# Antibody Fv against a Paenibacillaceae DUF1330 domain-containing protein

Target sequence: MNAYALMVEYRIEEEARADYLALIGRLAEGGVPVSLYEGTDQPNLFVEIWPAASEEEARACQEERLSERSPWVGIGGMVAGGRSRIHAWTFKPSLGRRPLA

Starting Fv, numbered sequentially within each chain: VH: EVQLQESGPGLVQPSQSLSITCTVSGFSSKYFNDHWVRQSPGKGLEWLGVITVTNLRLYNAAFISRLSISKDNSKSQVFFKMNSLQTNDTAIYFCVRIDLEDRDFEYWGQGTLVTVSA VL: DVLMTQTPLSLPVSLGDQASISCRSSQTVVYNEDLVALEWYLQKPGQSPKLLIYKVSNLVSGVPDRFSGSGSGTDFTLKISRVEAADLGVYYCFQLFDIPYTFGGGTKLEIK

In silico complex, binder last:
Amino acid sequence: MNAYALMVEYRIEEEARADYLALIGRLAEGGVPVSLYEGTDQPNLFVEIWPAASEEEARACQEERLSERSPWVGIGGMVAGGRSRIHAWTFKPSLGRRPLA
Amino acid sequence: EVQLQESGPGLVQPSQSLSITCTVSGFSSKYFNDHWVRQSPGKGLEWLGVITVTNLRLYNAAFISRLSISKDNSKSQVFFKMNSLQTNDTAIYFCVRIDLEDRDFEYWGQGTLVTVSA
Amino acid sequence: DVLMTQTPLSLPVSLGDQASISCRSSQTVVYNEDLVALEWYLQKPGQSPKLLIYKVSNLVSGVPDRFSGSGSGTDFTLKISRVEAADLGVYYCFQLFDIPYTFGGGTKLEIK
Repeated sequence: MNAYALMVEYRIEEEARADYLALIGRLAEGGVPVSLYEGTDQPNLFVEIWPAASEEEARACQEERLSERSPWVGIGGMVAGGRSRIHAWTFKPSLGRRPLA
Repeated sequence: EVQLQESGPGLVQPSQSLSITCTVSGFSSKYFNDHWVRQSPGKGLEWLGVITVTNLRLYNAAFISRLSISKDNSKSQVFFKMNSLQTNDTAIYFCVRIDLEDRDFEYWGQGTLVTVSA
Repeated sequence: DVLMTQTPLSLPVSLGDQASISCRSSQTVVYNEDLVALEWYLQKPGQSPKLLIYKVSNLVSGVPDRFSGSGSGTDFTLKISRVEAADLGVYYCFQLFDIPYTFGGGTKLEIK
């Protein structure tokens, strides 16, 4: 199994936190395969991890995730500093302790 | 010229399934999402769901138990299926393609009328 | 679900009049100043809806500058400075920041 990924990072406005968590929760309930992390010492700093089977799939995911016309566009209105402060990178497998299958 | 054309059954009896095929021509962008929307006199325009460029499917919760969206990019087709139709599902059904590479462009089919009548 | 309430439901005008259409969301859609996933569509008789305005105020290419959009928080407005015959039809606001995405009920712009 190829373990490519898209990583997306942003900080959520304090006043938007409740609405943000509700939105991302509804998207996750739709079967979206995103893993969400929050900073242990940095409240409202979030990281999304999107699995991808290939580099091409990871880049397609990035294009969709960052589009102003995508299902995720509402998150941009909640990001501290605005949507330009949403940072995203694609990652390939490098050295892992265990293969993913 | 980009064109979307829905092909559906027209008349459906209650409790039957609806299948609509959206065929896309003239579209050349690499990244796109495909949405389904319907329009009825009683409820106006309703967003039904989307299939994304990575094949993620997000559905309106009101329809999630009976709705399935899929696609075949090699044939430039998007498929819509909804089970257990009732008379209040009578509507014009549209497919909509959003070009993720050009924010100004979205494309609507002409719509296909589906009438659910005993 | 985010409820989008449009007023008025019907807006009779004479050609050349200014028209103003209101859309209110049941919850705020803007927490910063940068982005709101609020759009406006026009549906002419016998046609599919057509996107006019995205991100509250950005005109789609080819849309005349007599159209404008504004708003923040939960209150949004589409204005037409001088209505022409080509502008008649039903206007819809649309939010796409939270699923399910929802349209307003529509405002019919029609001749008096």

All structures and effects described here come from computation, with no experimental measurement.

## CDR-H3 and the surrounding loops

Heavy p.Arg103Ser + p.Phe105Thr outperforms the starting design in silico and becomes the current lead. Heavy position 103 trades a salt bridge to target Glu68 for a hydrogen bond. Heavy Phe105 only grazes target Arg69, whereas the threonine hydrogen-bonds to it through the backbone. Smaller side chains may help CDR-H3 settle around this arginine, although light Glu39 loses its salt bridge to it. Neither replacement can be credited alone.

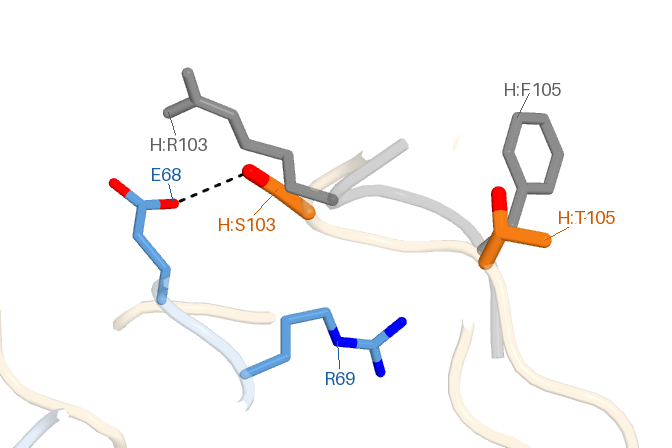
Heavy p.Arg103Ser + p.Phe105Thr beside target Glu68 and Arg69, with old side chains gray, new ones orange and target residues blue. These views use one predicted model apiece and draw its polar contacts as dashes; some don't hold up in repeat predictions, and the text doesn't count them.

Heavy p.Ser103Gln + light p.Glu33Asp is predicted to be harmless, and the current lead stands. Glutamine, also polar, keeps the hydrogen bond to target Glu68 and adds a backbone one to Arg69. Light position 33 gives up only a faint touch on target Gly82.

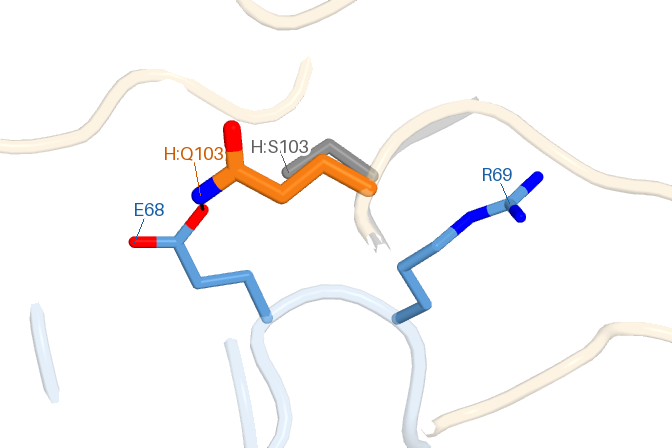
Heavy p.Ser103Gln with target Glu68 and Arg69.

Heavy p.Thr52Asn + light p.Val29Trp performs on a par with the current lead in silico and is not kept. The asparagine adds a hydrogen bond to target Glu64, and the tryptophan reaches target Asp19. Lost packing, including heavy Val53 against target Glu64, may offset these gains.

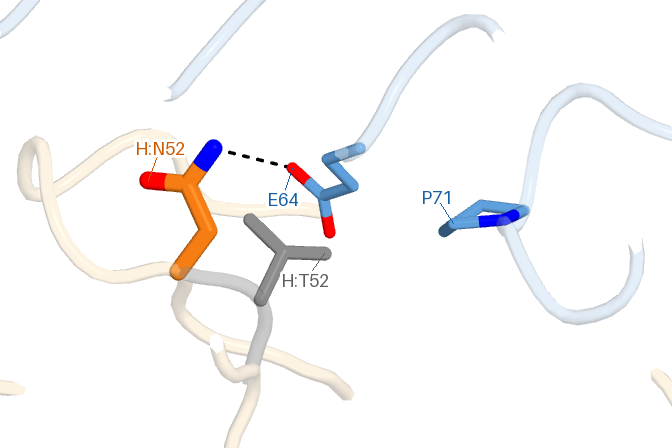
Heavy p.Thr52Asn with target Glu64 and Pro71.

With heavy p.Ser103Val + light p.Asp98Glu, the design underperforms in silico. Valine has no hydroxyl to offer target Glu68 and bonds only through the backbone, to Arg69. In CDR-L3, glutamate keeps the charge of aspartate but loses the salt bridge to target Arg26, so side-chain length may matter there. Either loss could be responsible.

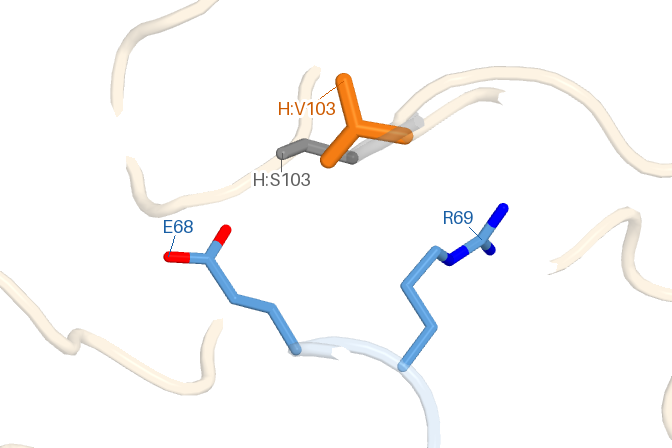
Heavy p.Ser103Val with target Glu68 and Arg69.

Heavy p.Glu106Gln + light p.Phe97Tyr is predicted to be very harmful. Neutral glutamine cannot keep the salt bridge to target Arg69, and heavy Leu100 and Thr105 also let go of that residue. Light Phe97 has only marginal contacts to lose, which makes the missing charge the likelier cause.

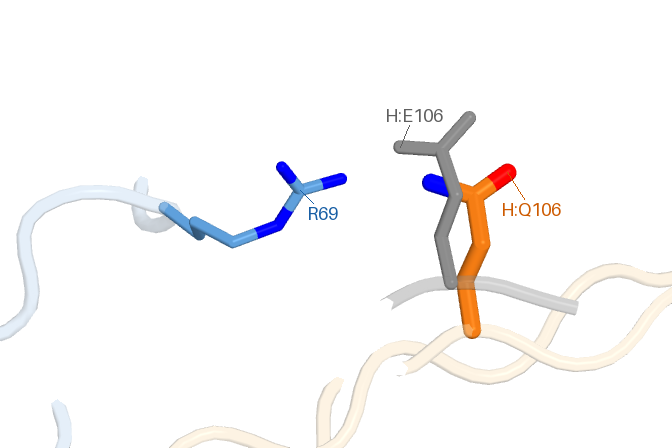
Heavy p.Glu106Gln with target Arg69.

Heavy p.Thr54Ile + p.Ile98Gln makes no clear difference in silico and is set aside. The isoleucine at heavy 54 extends its packing from target Ala60 and Cys61 to Trp50 and Glu64, while heavy 98 still rests against target Arg69. The wider contact brings no net benefit, perhaps because heavy Val53 leaves target Ala60.

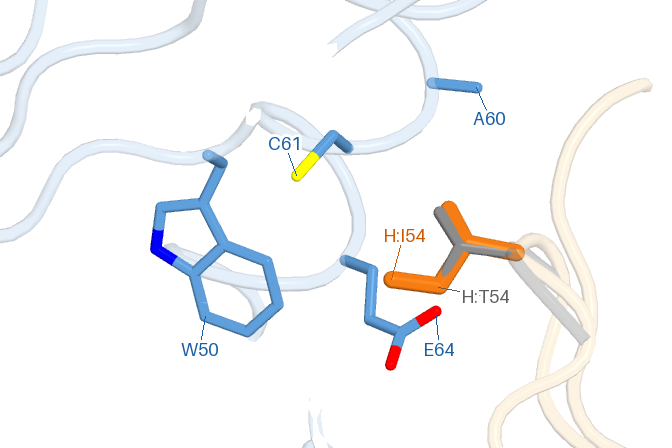
Heavy p.Thr54Ile with target Trp50, Ala60, Cys61 and Glu64.

## CDR-L1 and the heavy-chain packing sites

On its own, light p.Glu33Lys is predicted to be harmless, leaving the current lead in place. The glutamate just brushes target Gly82 and the lysine finds no lasting partner, which probably explains why reversing the charge matters so little.

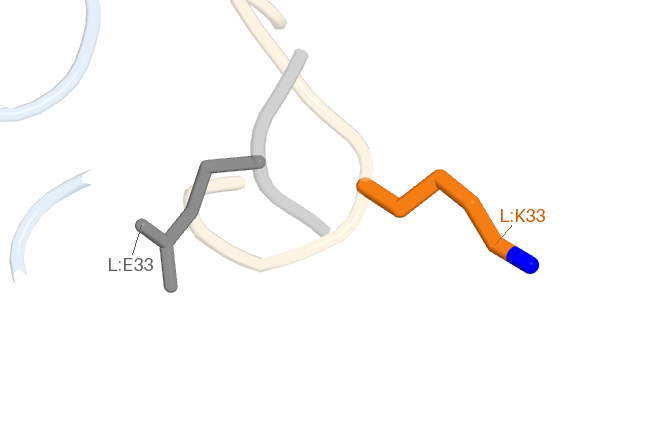
Light p.Glu33Lys, with the old binder overlaid on the new pose and no target residue near enough to draw.

The design carrying heavy p.Leu100Pro + light p.Asp98Glu underperforms severely in silico. No reliable binding arrangement emerges, so new contacts cannot be read. In the current lead, heavy Leu100 lies against target Glu64, Ser67 and Arg69. Proline would shorten that reach and constrain the loop, possibly compounding a loss of the light Asp98 salt bridge to target Arg26.

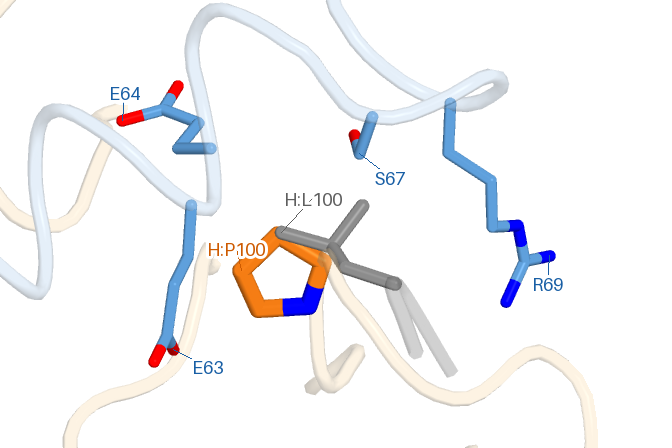
Heavy p.Leu100Pro with target Glu63, Glu64, Ser67 and Arg69.

Heavy p.Tyr31Lys + light p.Tyr31Asn is predicted to be highly harmful. Again the complex cannot be modelled with confidence. Two aromatic contacts go at once: heavy Tyr31 covers target Ala60 and Glu63, while light Tyr31 covers target Glu15, Ala16, Asp19 and Met78 and hydrogen-bonds to Asp19 and Gly77.

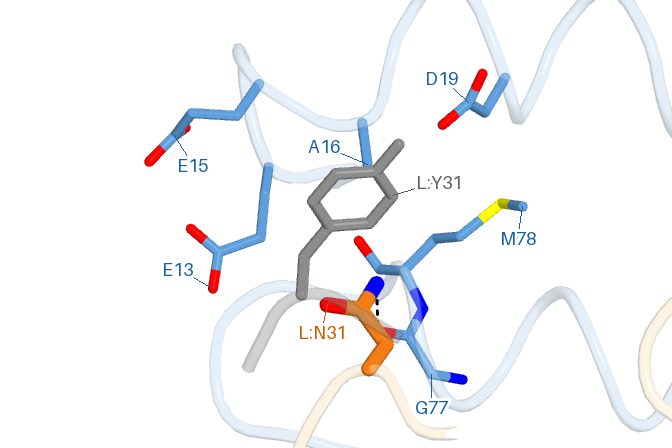
Light p.Tyr31Asn with target Glu13, Glu15, Ala16, Asp19, Gly77 and Met78.

Light p.Tyr31Asn alone roughly matches the current lead in silico and is not retained. The ring's packing disappears, but asparagine bonds to the backbone of target Gly77, and light Asp34 picks up target Gly76 and Gly77. The light-chain ring thus seems dispensable, and the previous result points to heavy Lys31, alone or in combination.

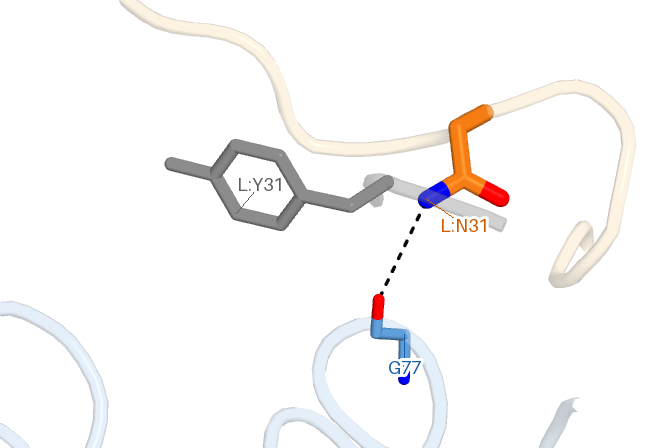
Light p.Tyr31Asn near target Gly77, with the old binder overlaid on the new pose.

Heavy p.Ile98Val + light p.Tyr31Arg is predicted to be helpful, and this design becomes the current lead. Arginine turns the hydrogen bond with target Asp19 into a salt bridge and lies along Gly77 and Met78. Valine preserves the packing on target Arg69, and heavy Thr52 and Val53 gain hydrogen bonds to target Glu64. The new charge pair is a plausible contributor, though its effect is not isolated.

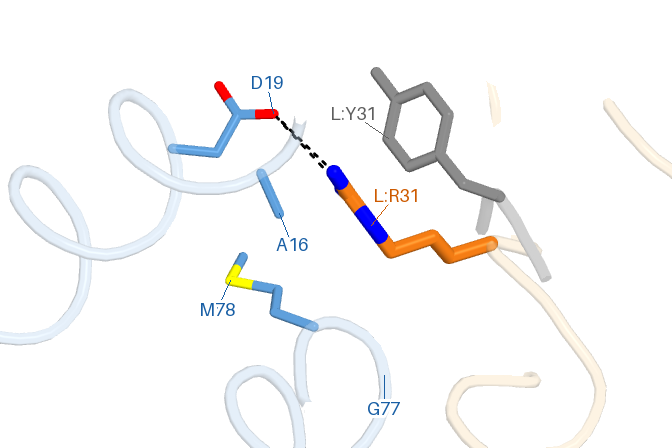
Light p.Tyr31Arg near target Ala16, Asp19, Gly77 and Met78, with the old binder overlaid on the new pose.

Light p.Leu35Phe outperforms the current lead in silico and takes its place. Both side chains sit on target Val73 and Gly74, so the contacts alone do not explain the gain. A flat ring may cover this nonpolar helical surface better, since glycine leaves room for a close approach.

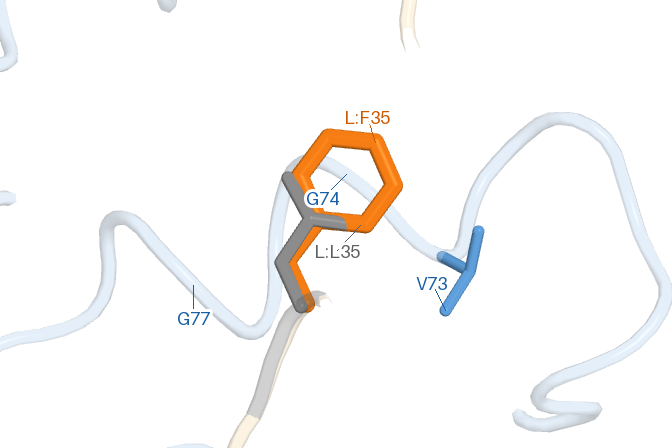
Light p.Leu35Phe with target Val73, Gly74 and Gly77.

## The target's Arg69 and Gly82–Arg83 loops

Heavy p.Val98Pro is predicted to be harmful. Proline hardly reaches target Arg69, which also loses a backbone hydrogen bond from heavy Asp99 and a salt bridge from heavy Asp102. Isoleucine, glutamine and valine all maintain the packing here, suggesting that proline's rigid backbone disturbs the loop.

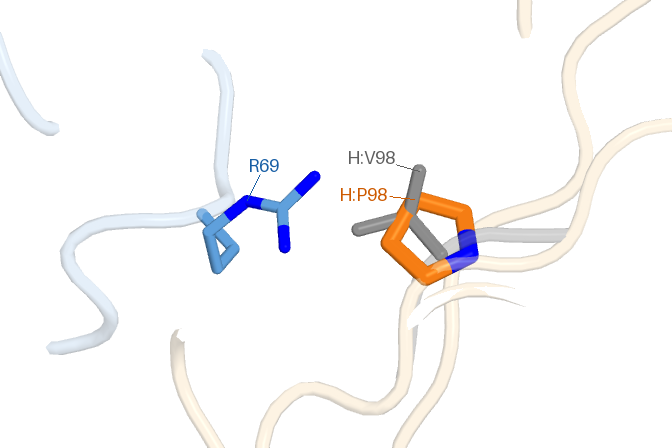
Heavy p.Val98Pro with target Arg69.

Heavy p.Arg57Tyr + light p.Asp34His underperforms in silico. Heavy 57 keeps its main-chain hydrogen bond to target Gly30. The histidine still lies against target Gly82 and Arg83 but lacks the aspartate's bond to the Arg83 backbone, the more visible of the possible causes.

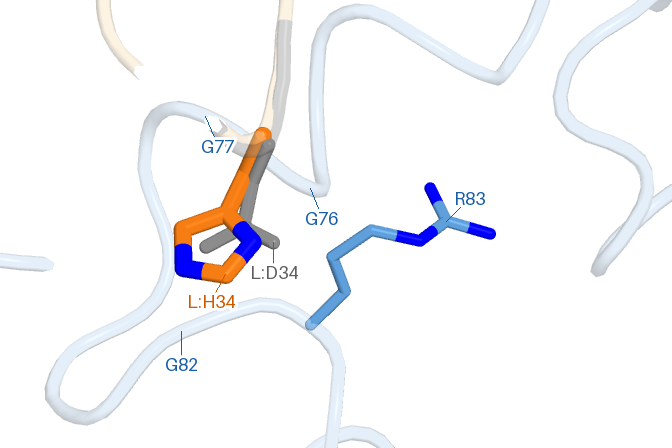
Light p.Asp34His with target Gly76, Gly77, Gly82 and Arg83.

For heavy p.Ser103Trp + light p.Asp34Thr, the predicted effect is harmful. Heavy Ser103 by now only skims target Arg69, and tryptophan adds packing on Glu68 and Arg69. However, heavy Asp102 loses its salt bridge to target Arg69, heavy Glu101 nears the like-charged target Glu63, and light Thr34 leaves target Gly82 and Arg83. Either replacement may contribute.

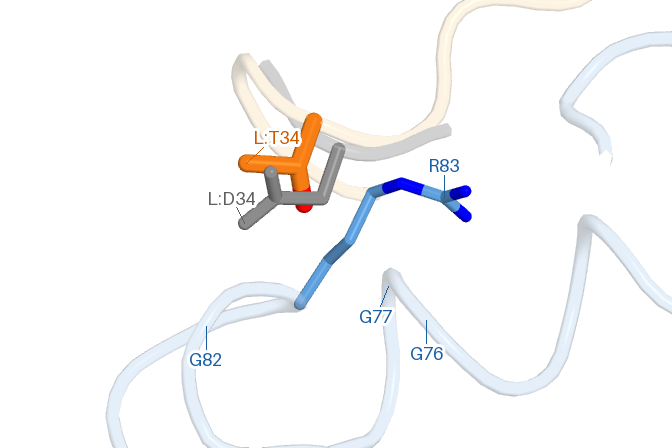
Light p.Asp34Thr with target Gly76, Gly77, Gly82 and Arg83.

Heavy p.Leu100Ser + light p.Arg31Thr underperforms by a wide margin in silico. Serine exchanges the leucine's packing on target Glu64, Ser67 and Arg69 for a backbone hydrogen bond to Ser67. Threonine loses the salt bridge to target Asp19 and makes no stable contact. CDR-H2 also loosens, and the two replacements' effects cannot be separated.

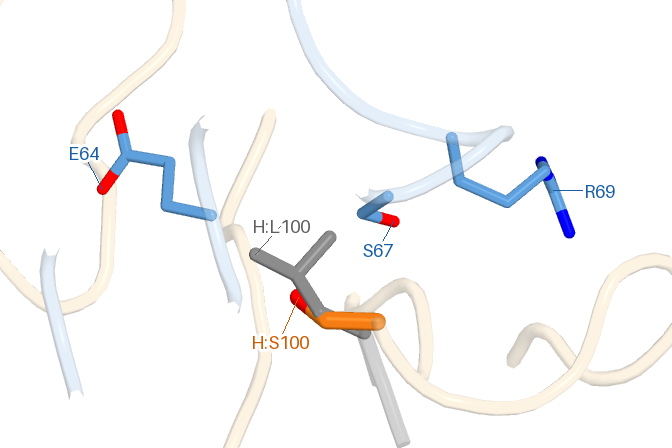
Heavy p.Leu100Ser with target Glu64, Ser67 and Arg69.

## The assembled interface

The best design carries heavy p.Ile98Val + p.Arg103Ser + p.Phe105Thr and light p.Tyr31Arg + p.Leu35Phe. It far outperforms the start in silico, with a confidently predicted interface.

Final sequence: VH: EVQLQESGPGLVQPSQSLSITCTVSGFSSKYFNDHWVRQSPGKGLEWLGVITVTNLRLYNAAFISRLSISKDNSKSQVFFKMNSLQTNDTAIYFCVRVDLEDSDTEYWGQGTLVTVSA VL: DVLMTQTPLSLPVSLGDQASISCRSSQTVVRNEDFVALEWYLQKPGQSPKLLIYKVSNLVSGVPDRFSGSGSGTDFTLKISRVEAADLGVYYCFQLFDIPYTFGGGTKLEIK

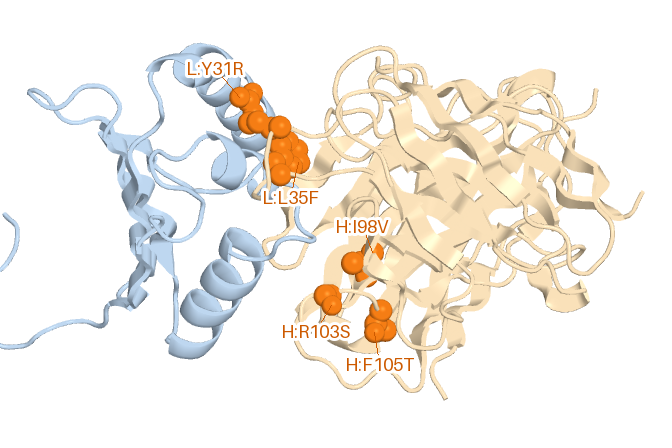
The final complex, with the target pale blue, the binder pale orange and side chains that differ from the start as orange spheres.

The predictions favor surrounding target Arg69 with acids at heavy 102 and 106, packing from heavy Val98 and Leu100, and backbone hydrogen bonds from heavy Asp99 and Thr105. Further charge pairs join light Arg31 to target Asp19, light Lys55 to target Glu68, and light Asp98 to target Arg26.

They also favor aromatic rings at heavy 31, over target Ala60 and Glu63, and at light 35, over target Val73 and Gly74. CDR-H2 supplies hydrogen bonds to target Glu64 and leucines against target Leu27 and Pro71, while light Asp34 holds the backbone of target Arg83. Light 33 tolerates either charge.

Proline at heavy 98 is disfavored. On the less certain evidence of paired replacements, the predictions also argue against neutralizing heavy Glu106, lengthening light Asp98, placing valine or tryptophan at heavy 103, and giving up heavy Tyr31, heavy Leu100 or light Asp34.